Client: My target is a PqqD family protein from Bacillota, possibly just one domain of it: MYKLNEEKMFYDIADGQAIVINFVTGMYYGASALGSMVLDALMQGKAPKQIVDLIKNNEGCVVDIDQRVERFIAALTEKEIFISDDQPYSQESMGDFVVVDGDYSLELNEFAEVQDLLLADPVHDVEADMGWPRLKEED

My starting binder is a nanobody, numbered sequentially rather than by an antibody scheme: EVQLVESGGGLVQTGDSLRLSCAASGSVEDIKLMAWFRQAPGKQRELVARVDSDGGTLYADFAKVRFTISRDTAKQTVYLQMSSLRPEDTAVYYCAVIARSRLYWGQGTQVTVSS

Modelled complex:
């Protein structure tokens, strides 16, 4: 199953929305309302297929939801937010996924604005910069 | 804003113990996480240990046996008790706090372990 990379990441819920914080880079990640539900299901150890099936219970579900979930999970693993382990997926049932306002977006959004405050660095764009000694000393 | 002040670092011998402290002040309501990280010269910053608001802990593998993290919620202070110190523990140790979904770092305290 997938699990949070807890040595580098902190997962939090703020105002019903999932937020992931990368300790190493200082970057923040967020998602849509549906993306937050998918993140939470992955935190509970649910299989991608189970997640897709729960979303498909919504009337008028988009035809490419399988691909959207797959790409979302791929983005999470590419950013090292989630890592694979050899534990089996959870078999516990989940509550229904309710898609609000027909919004099936599953984008992973990356933010740096809070990173500027945290780093006390004159550079405001932290994605590409050495604003924090942790990263650049590894080069 | 949250301000973090680390203390307790210094030069010690192999086998010694040290206790690091980090006091959080300012806008310290809703602290979700307090943690210790370390960075040795030429290395990436790495987690040592973290403690959440419910007292749940996570330790890096190198720290599980020799280090203990604890939190005093009344003082909003996190501690790292380090025992059986080795030269490879030499690093700058950083306090980190997550409050209101924001990550805050201290300035760091040097720990040097001589052989």
């Amino acid at each position: 199953m997938y699990k949070l990379n807890e040595e580098k990441m902190f997962y939090d819920i703020a105002d019903g929305q999932a937020i992931v914080i990368n300790f190493v880079t200082g970057m923040y990640y967020g998602a849509s309302a549906l993306g937050s539900m998918v993140l939470d299901a992955l935190m509970q150890g649910k299989a991608p297929k189970q997640i897709v099936d729960l979303i498909k219970n919504n009337e008028g579900c988009v035809v490419d939801i399988d691909q959207r979930v797959e790409r979302f999970i791929a983005a999470l693993t590419e950013k090292e937010i989630f890592i694979s382990d050899d534990q089996p997926y959870s078999q516990e049932s989940m509550g229904d996924f309710v898609v609000v306002d027909g919004d099936y977006s599953l984008e992973l959004n990356e933010f740096a604005e809070v990173q500027d405050l945290l780093l006390a660095d004159p550079v405001h764009d932290v994605e590409a910069d050495m604003g924090w000694p942790r990263l650049k000393e590894e080069d | 804003e949250v301000q973090l002040v680390e203390s307790g670092g210094g030069l010690v011998q192999t086998g010694d113990s040290l206790r690091l402290s980090c006091a959080a002040s300012g806008s310290v309501e809703d602290i979700k996480l307090m943690a210790w990280f370390r960075q040795a010269p030429g290395k990436q910053r790495e987690l040592v240990a973290r403690v959440d608001s419910d007292g749940g802990t996570l330790y890096a593998d190198f720290a599980k046996v020799r280090f203990t993290i604890s939190r005093d919620t009344a003082k909003q202070t996190v501690y790292l008790q380090m025992s059986s110190l080795r030269p490879e523990d030499t690093a700058v140790y950083y306090c980190a706090v997550i409050a209101r979904s924001r990550l805050y770092w201290g300035q760091g305290t040097q720990v040097t372990v001589s052989s």

How does it sit?

Consultant: Every structure and outcome here is a computed prediction, not a measurement. The binder's Leu33, Ile98 and Leu103 cover a hydrophobic patch formed by the target's Phe10, Ile21 and Phe23, with framework residues Phe37 and Trp105 also against Phe23. Around that patch, the binder's Lys32 and Ser101 engage the target's Asp12, and its Arg50 reaches the target's backbone at Glu6 and Met9.

Client: The binder's Leu103, in CDR3, rests on the target's Ile21 and Phe23 and makes a backbone hydrogen bond to Tyr28. Is L103K predicted to favour or disfavour binding?

Consultant: It is predicted to disfavour binding strongly, and no reliable pose emerges. Lysine probably pays a heavy price for bringing a charge onto a greasy surface.

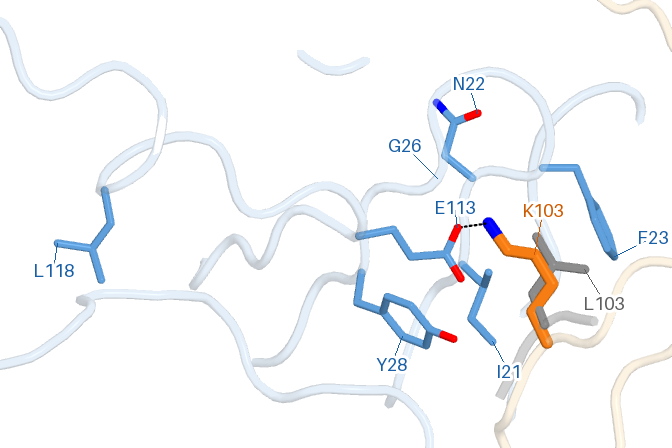
L103K near the target's Ile21, Phe23 and Tyr28, with the old side chain gray, the new one orange and target residues blue. The close-ups each come from a single predicted structure, whose polar contacts are dashed; the discussion ignores those that don't recur across predictions.

Client: In CDR2, the binder's Arg50 hydrogen-bonds to the target's backbone at Glu6 and Met9. Is the R50V variant predicted to be the better binder?

Consultant: No, predicted far worse, with no dependable placement on the target. Valine is short and has no side-chain donor, so it presumably leaves those backbone groups without a partner.

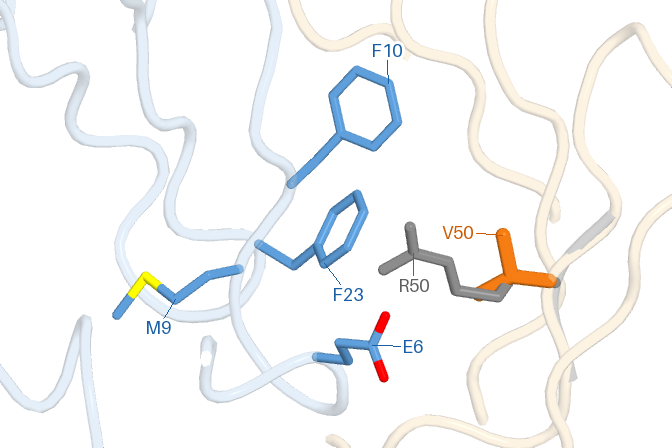
R50V overlaid on the parent pose, near the target's Glu6 and Met9.

Client: Is K32I+R50S+I98L likely to strengthen binding? The binder's Lys32, in CDR1, lies on the target's Phe10 and forms a salt bridge with Asp12. Arg50 holds the target's backbone, and Ile98, in CDR3, contacts Phe10, Ile21 and Phe23.

Consultant: No, it is expected to weaken it greatly, and the pose becomes uncertain. The variant removes a positive charge, shortens a hydrogen-bond donor and reshapes a central side chain, so no single swap can be blamed.

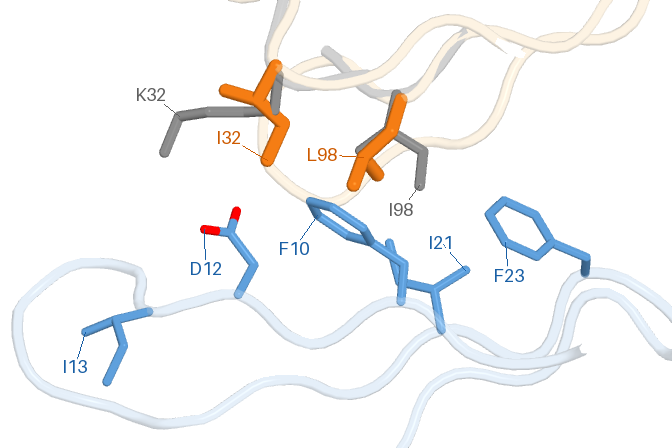
K32I and I98L overlaid on the parent pose, near the target's Phe10, Asp12, Ile21 and Phe23.

Client: With I98A alone, at that same contact with the target's Phe10, Ile21 and Phe23, is predicted binding tighter or looser than for the parent sequence?

Consultant: Much looser, by prediction, and no convincing complex forms. Alanine's methyl group is probably too small to fill the space between those hydrophobic side chains.

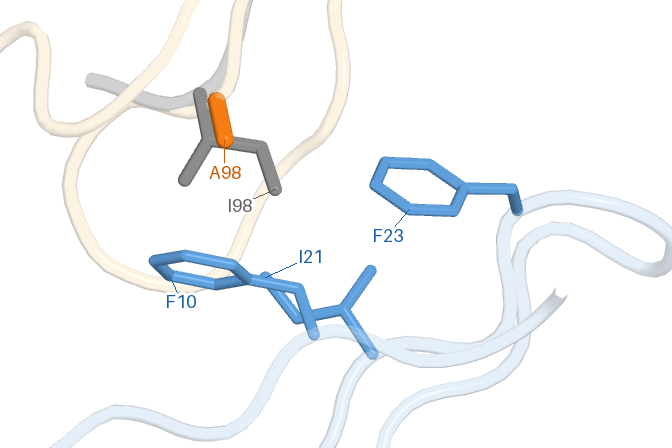
I98A overlaid on the parent pose, near the target's Phe10, Ile21 and Phe23.

Client: The binder's Leu33, in CDR1, sits against the target's Phe10 and Phe23, Arg50 bonds to its backbone, and Tyr104, in CDR3, has no lasting contact. How is L33D+R50S+Y104F expected to affect binding?

Consultant: It is predicted to disfavour it heavily, leaving no trustworthy pose. A carboxylate between aromatic rings and the loss of arginine's reach are both plausible causes, but they are not separated here.

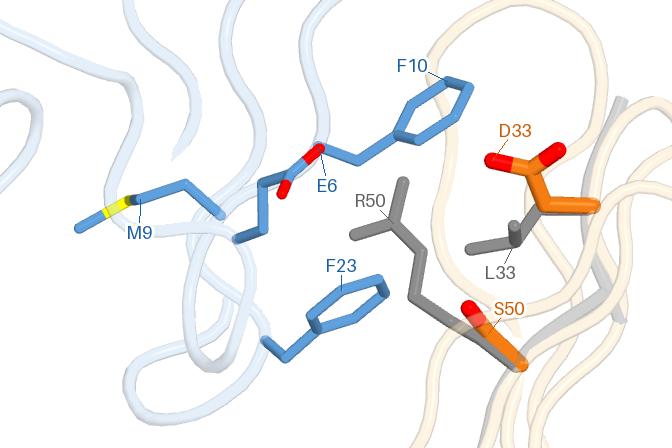
L33D and R50S overlaid on the parent pose, near the target's Glu6, Met9, Phe10 and Phe23.

Client: Is I98Y, replacing the isoleucine on the target's Phe10, Ile21 and Phe23, predicted to give a better binder?

Consultant: No, predicted comparable, so the parent sequence stays. The pose shifts: Tyr98 keeps Phe10 and Ile21, and both touches and hydrogen-bonds to Asp12, against which the binder's Lys32 now also packs. However, position 98 and the binder's Trp105 lose Phe23. The gains and losses seem to cancel.

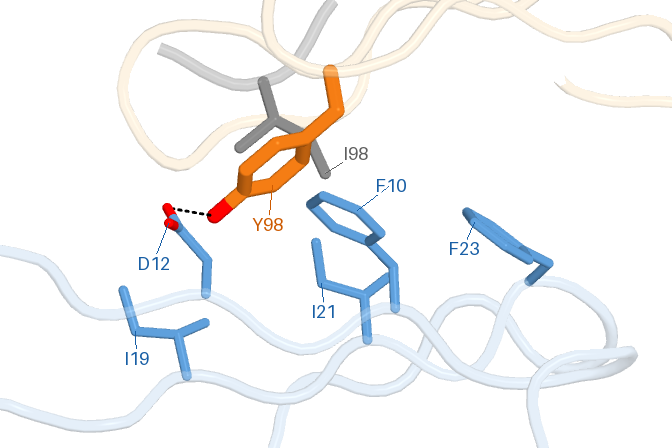
I98Y among the target's Phe10, Asp12, Ile21 and Phe23.

Client: The binder's Ser101, in CDR3, hydrogen-bonds to the target's Asp12. Is R50S+S101R+L103Y, which also changes the backbone-binding arginine and the leucine on Ile21 and Phe23, likely to strengthen binding?

Consultant: No, it is predicted to weaken it severely, and no pose is credible. Losing Arg50 might be enough, given R50V, so this says little about arginine at 101 or tyrosine at 103.

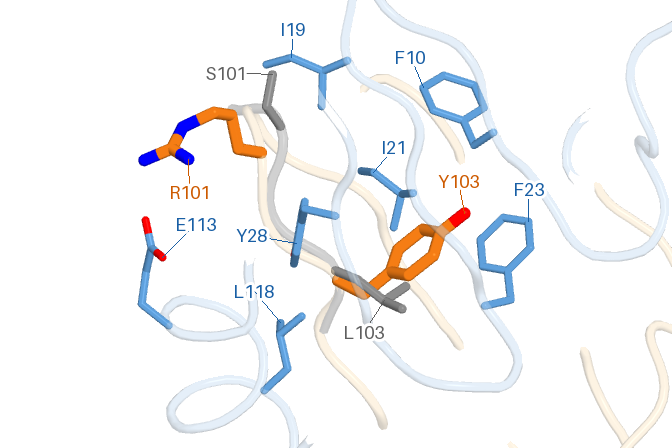
S101R and L103Y overlaid on the parent pose, near the target's Ile19, Ile21, Phe23 and Tyr28.

Client: Is S101G+R102Q+L103K predicted to bind more tightly or more loosely? Ser101 bonds to the target's Asp12, its CDR3 neighbour Arg102 only grazes Tyr28, and Leu103 covers Ile21 and Phe23.

Consultant: Far more loosely, as modelled, without a settled pose. L103K alone has a similar predicted effect, so the lysine could explain it, and the accompanying swaps offer no rescue.

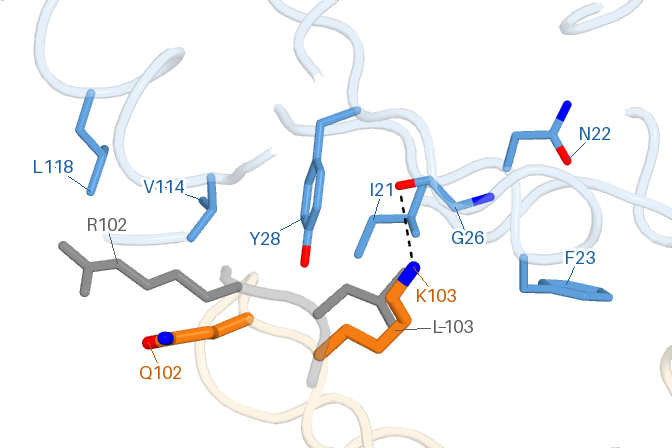
R102Q and L103K near the target's Ile21, Phe23, Tyr28 and Val114.

Client: R50L+S101A+L103F changes the binder's contacts with the target's Glu6 and Met9 backbone, Asp12, and the Ile21 and Phe23 patch. Is it expected to favour binding?

Consultant: It is computed to disfavour binding sharply, with no clear docking position. Neither leucine nor alanine can supply the old side-chain hydrogen bonds, which may be the cause. Phenylalanine's own effect remains unknown.

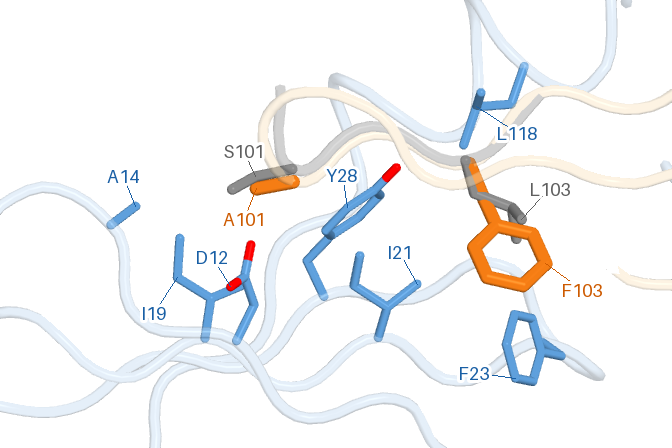
S101A and L103F overlaid on the parent pose, near the target's Asp12, Ile21 and Phe23.

Client: The binder's Gly56, in CDR2, has no steady contact with the target. Is the G56R variant predicted to be the better binder?

Consultant: Yes, predicted better, and it becomes the parent sequence. Arg56 forms a salt bridge with the target's Glu6, and the pose shifts. A long, positive side chain suits this acidic loop, although the gain may owe as much to the repositioning as to the charge.

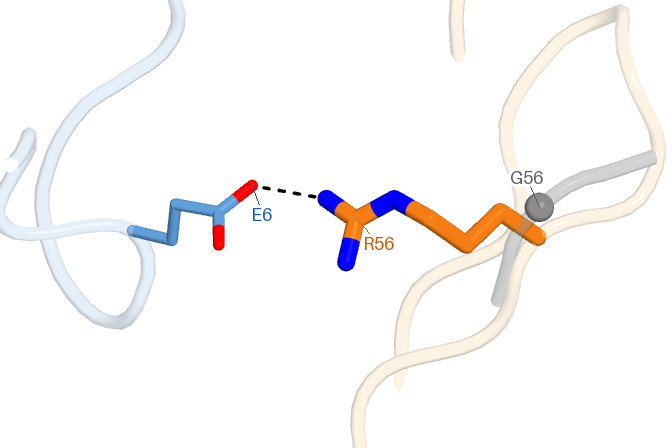
G56R beside the target's Glu6.

Client: Is R56Y, replacing that salt bridge partner of Glu6, likely to strengthen binding?

Consultant: No, it is predicted to be neutral, so Arg56 stays. The pose shifts again and Tyr56 only brushes Glu6. The salt bridge therefore seems dispensable. Having a large side chain in place of glycine may be what matters, but the contacts do not settle it.

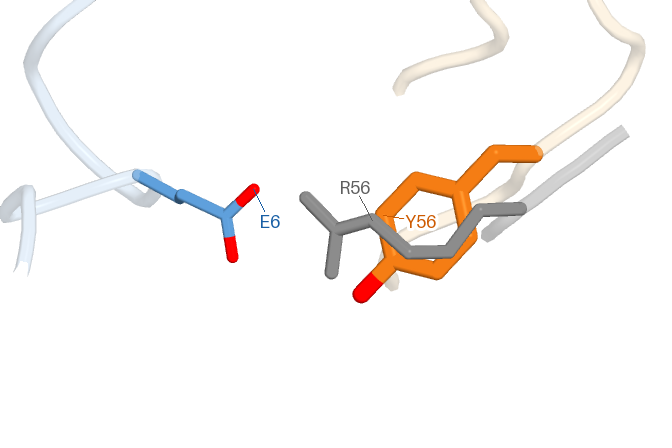
R56Y beside the target's Glu6.

Client: The binder's Leu33 touches the target's Phe10 and Phe23, while Arg56 pairs with Glu6 and Leu58, also in CDR2, leans on it. Is modelled binding tighter or looser with L33F+R56E+L58V?

Consultant: Much looser in the prediction, and the binding mode is unresolved. Glu56 could repel the target's Glu6, and Phe33 could crowd the aromatic patch, but neither is tested alone.

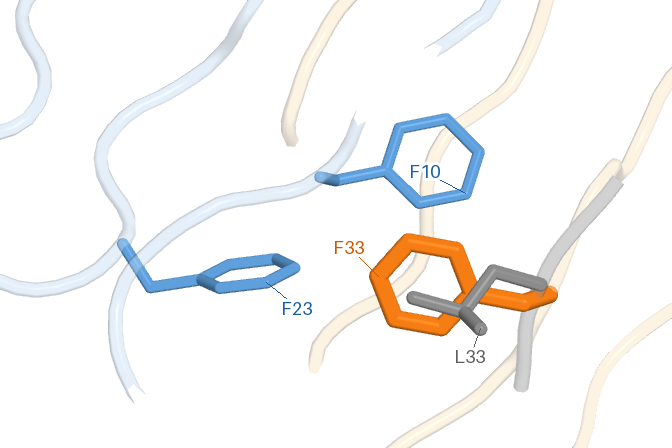
L33F near the target's Phe10 and Phe23.

Client: Is R50Y, at the binder's hydrogen bonds to the Glu6 and Met9 backbone, predicted to favour or disfavour binding?

Consultant: It is expected to disfavour it strongly, with no reliable pose. Tyrosine can donate a hydrogen bond, but its rigid ring probably cannot reproduce the reach and geometry of arginine's guanidinium group.

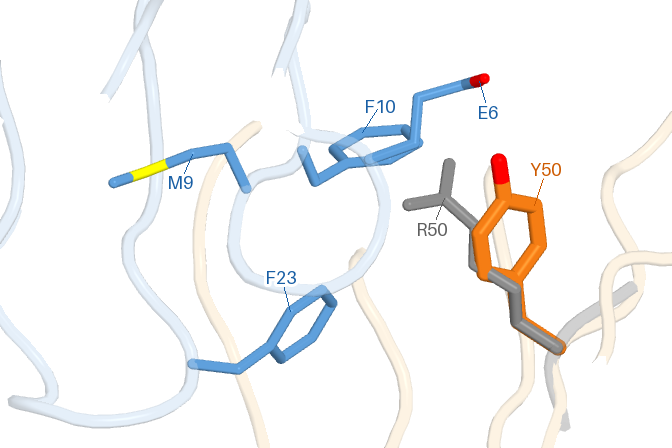
R50Y overlaid on the parent pose, near the target's Glu6, Met9 and Phe10.

Client: Is S101Y, replacing the serine that hydrogen-bonds to the target's Asp12, predicted to give a better binder?

Consultant: Yes, predicted better, and it joins G56R in the parent sequence. Tyr101 still hydrogen-bonds to Asp12, nestles against Phe10, Asp12, Ala14 and Ile19, and adds a backbone hydrogen bond to Tyr28. It seems to keep serine's polar role while covering strand surface that serine cannot reach.

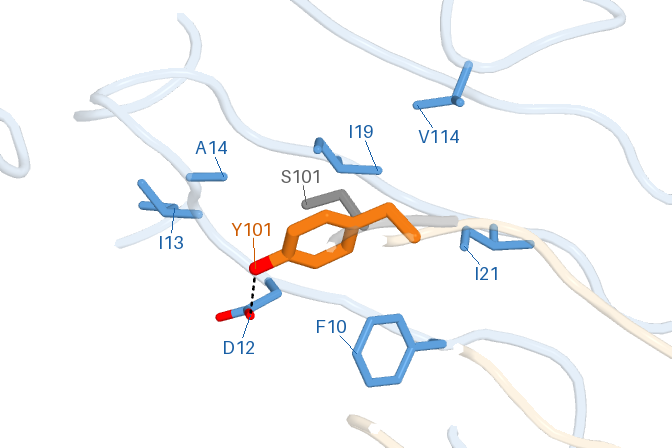
S101Y among the target's Phe10, Asp12, Ala14 and Ile19.

Client: Is R50H, again at the arginine holding the target's Glu6 and Met9 backbone, likely to strengthen binding?

Consultant: No, it is expected to weaken it, so Arg50 stays. His50 keeps the bond to Glu6 but loses Met9, while the binder's Arg102 gains contact with the target's Val114. Histidine appears too short to bridge both backbone sites. The predicted loss is milder than with valine or tyrosine, though the parent sequence also differs.

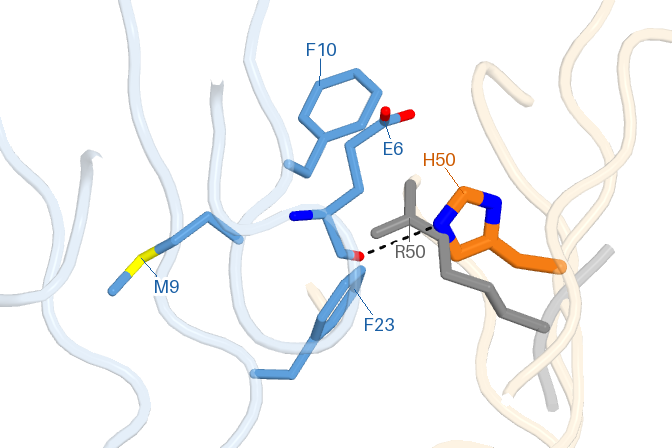
R50H near the target's Glu6 and Met9.

Client: The binder's Glu29, in CDR1, has no consistent contact, Leu58 leans on the target's Glu6, and Arg102 skims Tyr28, Val114 and Gln115. Is E29F+L58V+R102V predicted to bind more tightly or more loosely?

Consultant: More tightly than the parent sequence, by prediction, so all three swaps carry forward. Phe29 likewise makes no steady contact, Val58 still rests on Glu6, and Val102 lightly touches Tyr28 and Val114. These contacts do not explain the gain, and no one swap can take the credit.

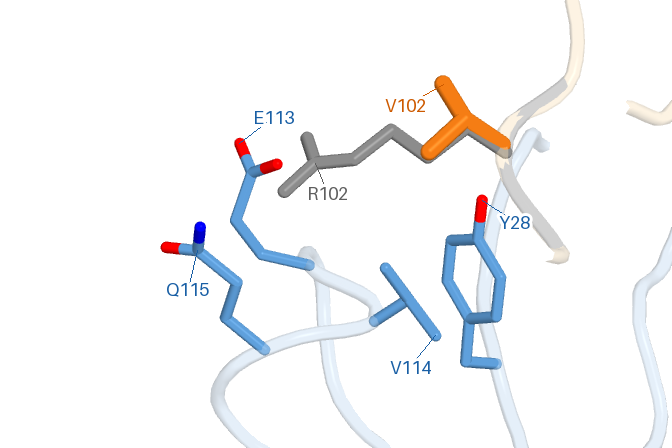
R102V near the target's Tyr28, Val114 and Gln115.

Client: The binder's Asp30, in CDR1, has no regular contact, and Leu33 touches the target's Phe10 and Phe23. Tyr101 covers Phe10, Asp12, Ala14 and Ile19, with hydrogen bonds to Asp12 and Tyr28. Is D30N+L33N+Y101L expected to favour binding?

Consultant: It is predicted to disfavour binding, so the parent sequence stands. Asn30 stays out of contact, and Asn33 keeps Phe10 but loses Phe23, which the binder's Arg50 now touches. Leu101 retains contact with Asp12 and Ile19 and the backbone bond to Tyr28, but loses Phe10, Ala14 and the Asp12 hydrogen bond. Thinner coverage at either position could be responsible.

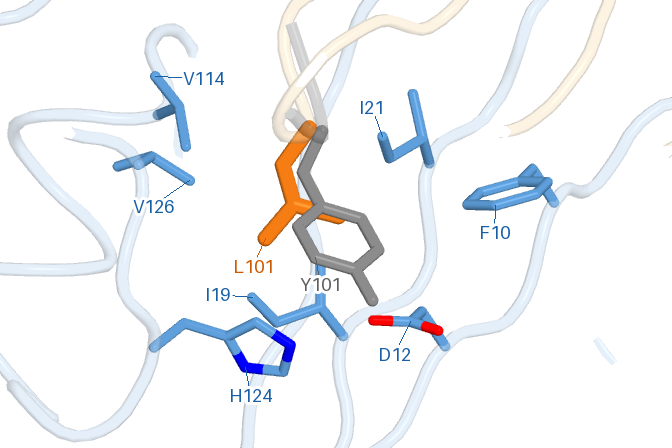
Y101L, with the parent binder overlaid on the variant's pose, near the target's Phe10, Asp12 and Ile19.

Client: Which design is best overall?

Consultant: The one carrying E29F+G56R+L58V+S101Y+R102V, which is predicted to bind far better than the start, with a confidently modelled interface: EVQLVESGGGLVQTGDSLRLSCAASGSVFDIKLMAWFRQAPGKQRELVARVDSDGRTVYADFAKVRFTISRDTAKQTVYLQMSSLRPEDTAVYYCAVIARYVLYWGQGTQVTVSS

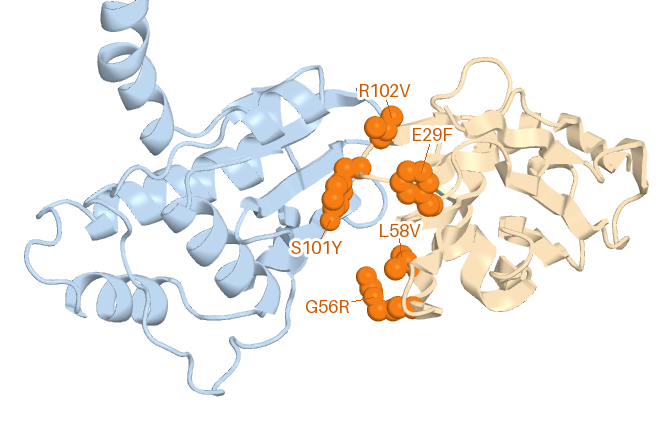
The whole final complex, with the target pale blue, the binder pale orange and side chains that differ from the start as orange spheres.

Client: What does this target want from a binder?

Consultant: The predictions favour hydrophobic cover over the target's Phe10, Ile21 and Phe23, supplied by the binder's Leu33, Ile98 and Leu103 with Phe37 alongside. Position 98 needs bulk, with tyrosine about as good as isoleucine. At 101 they favour tyrosine, which hydrogen-bonds to the target's Asp12 while reaching Ala14 and Ile19. The binder's Lys32 also pairs with Asp12, though it is never changed alone.

At the target's Glu6 loop, they favour arginine at binder position 50 over every replacement tried, apparently for its backbone hydrogen bonds, and a large residue such as arginine or tyrosine at 56. Phe29, Val58 and Val102 are supported only as a set.

They argue against replacing Arg50, shrinking Ile98 to alanine or putting lysine at 103. Polar residues at 33 and an acidic residue at 56 also look unpromising, though that evidence comes only from combined swaps.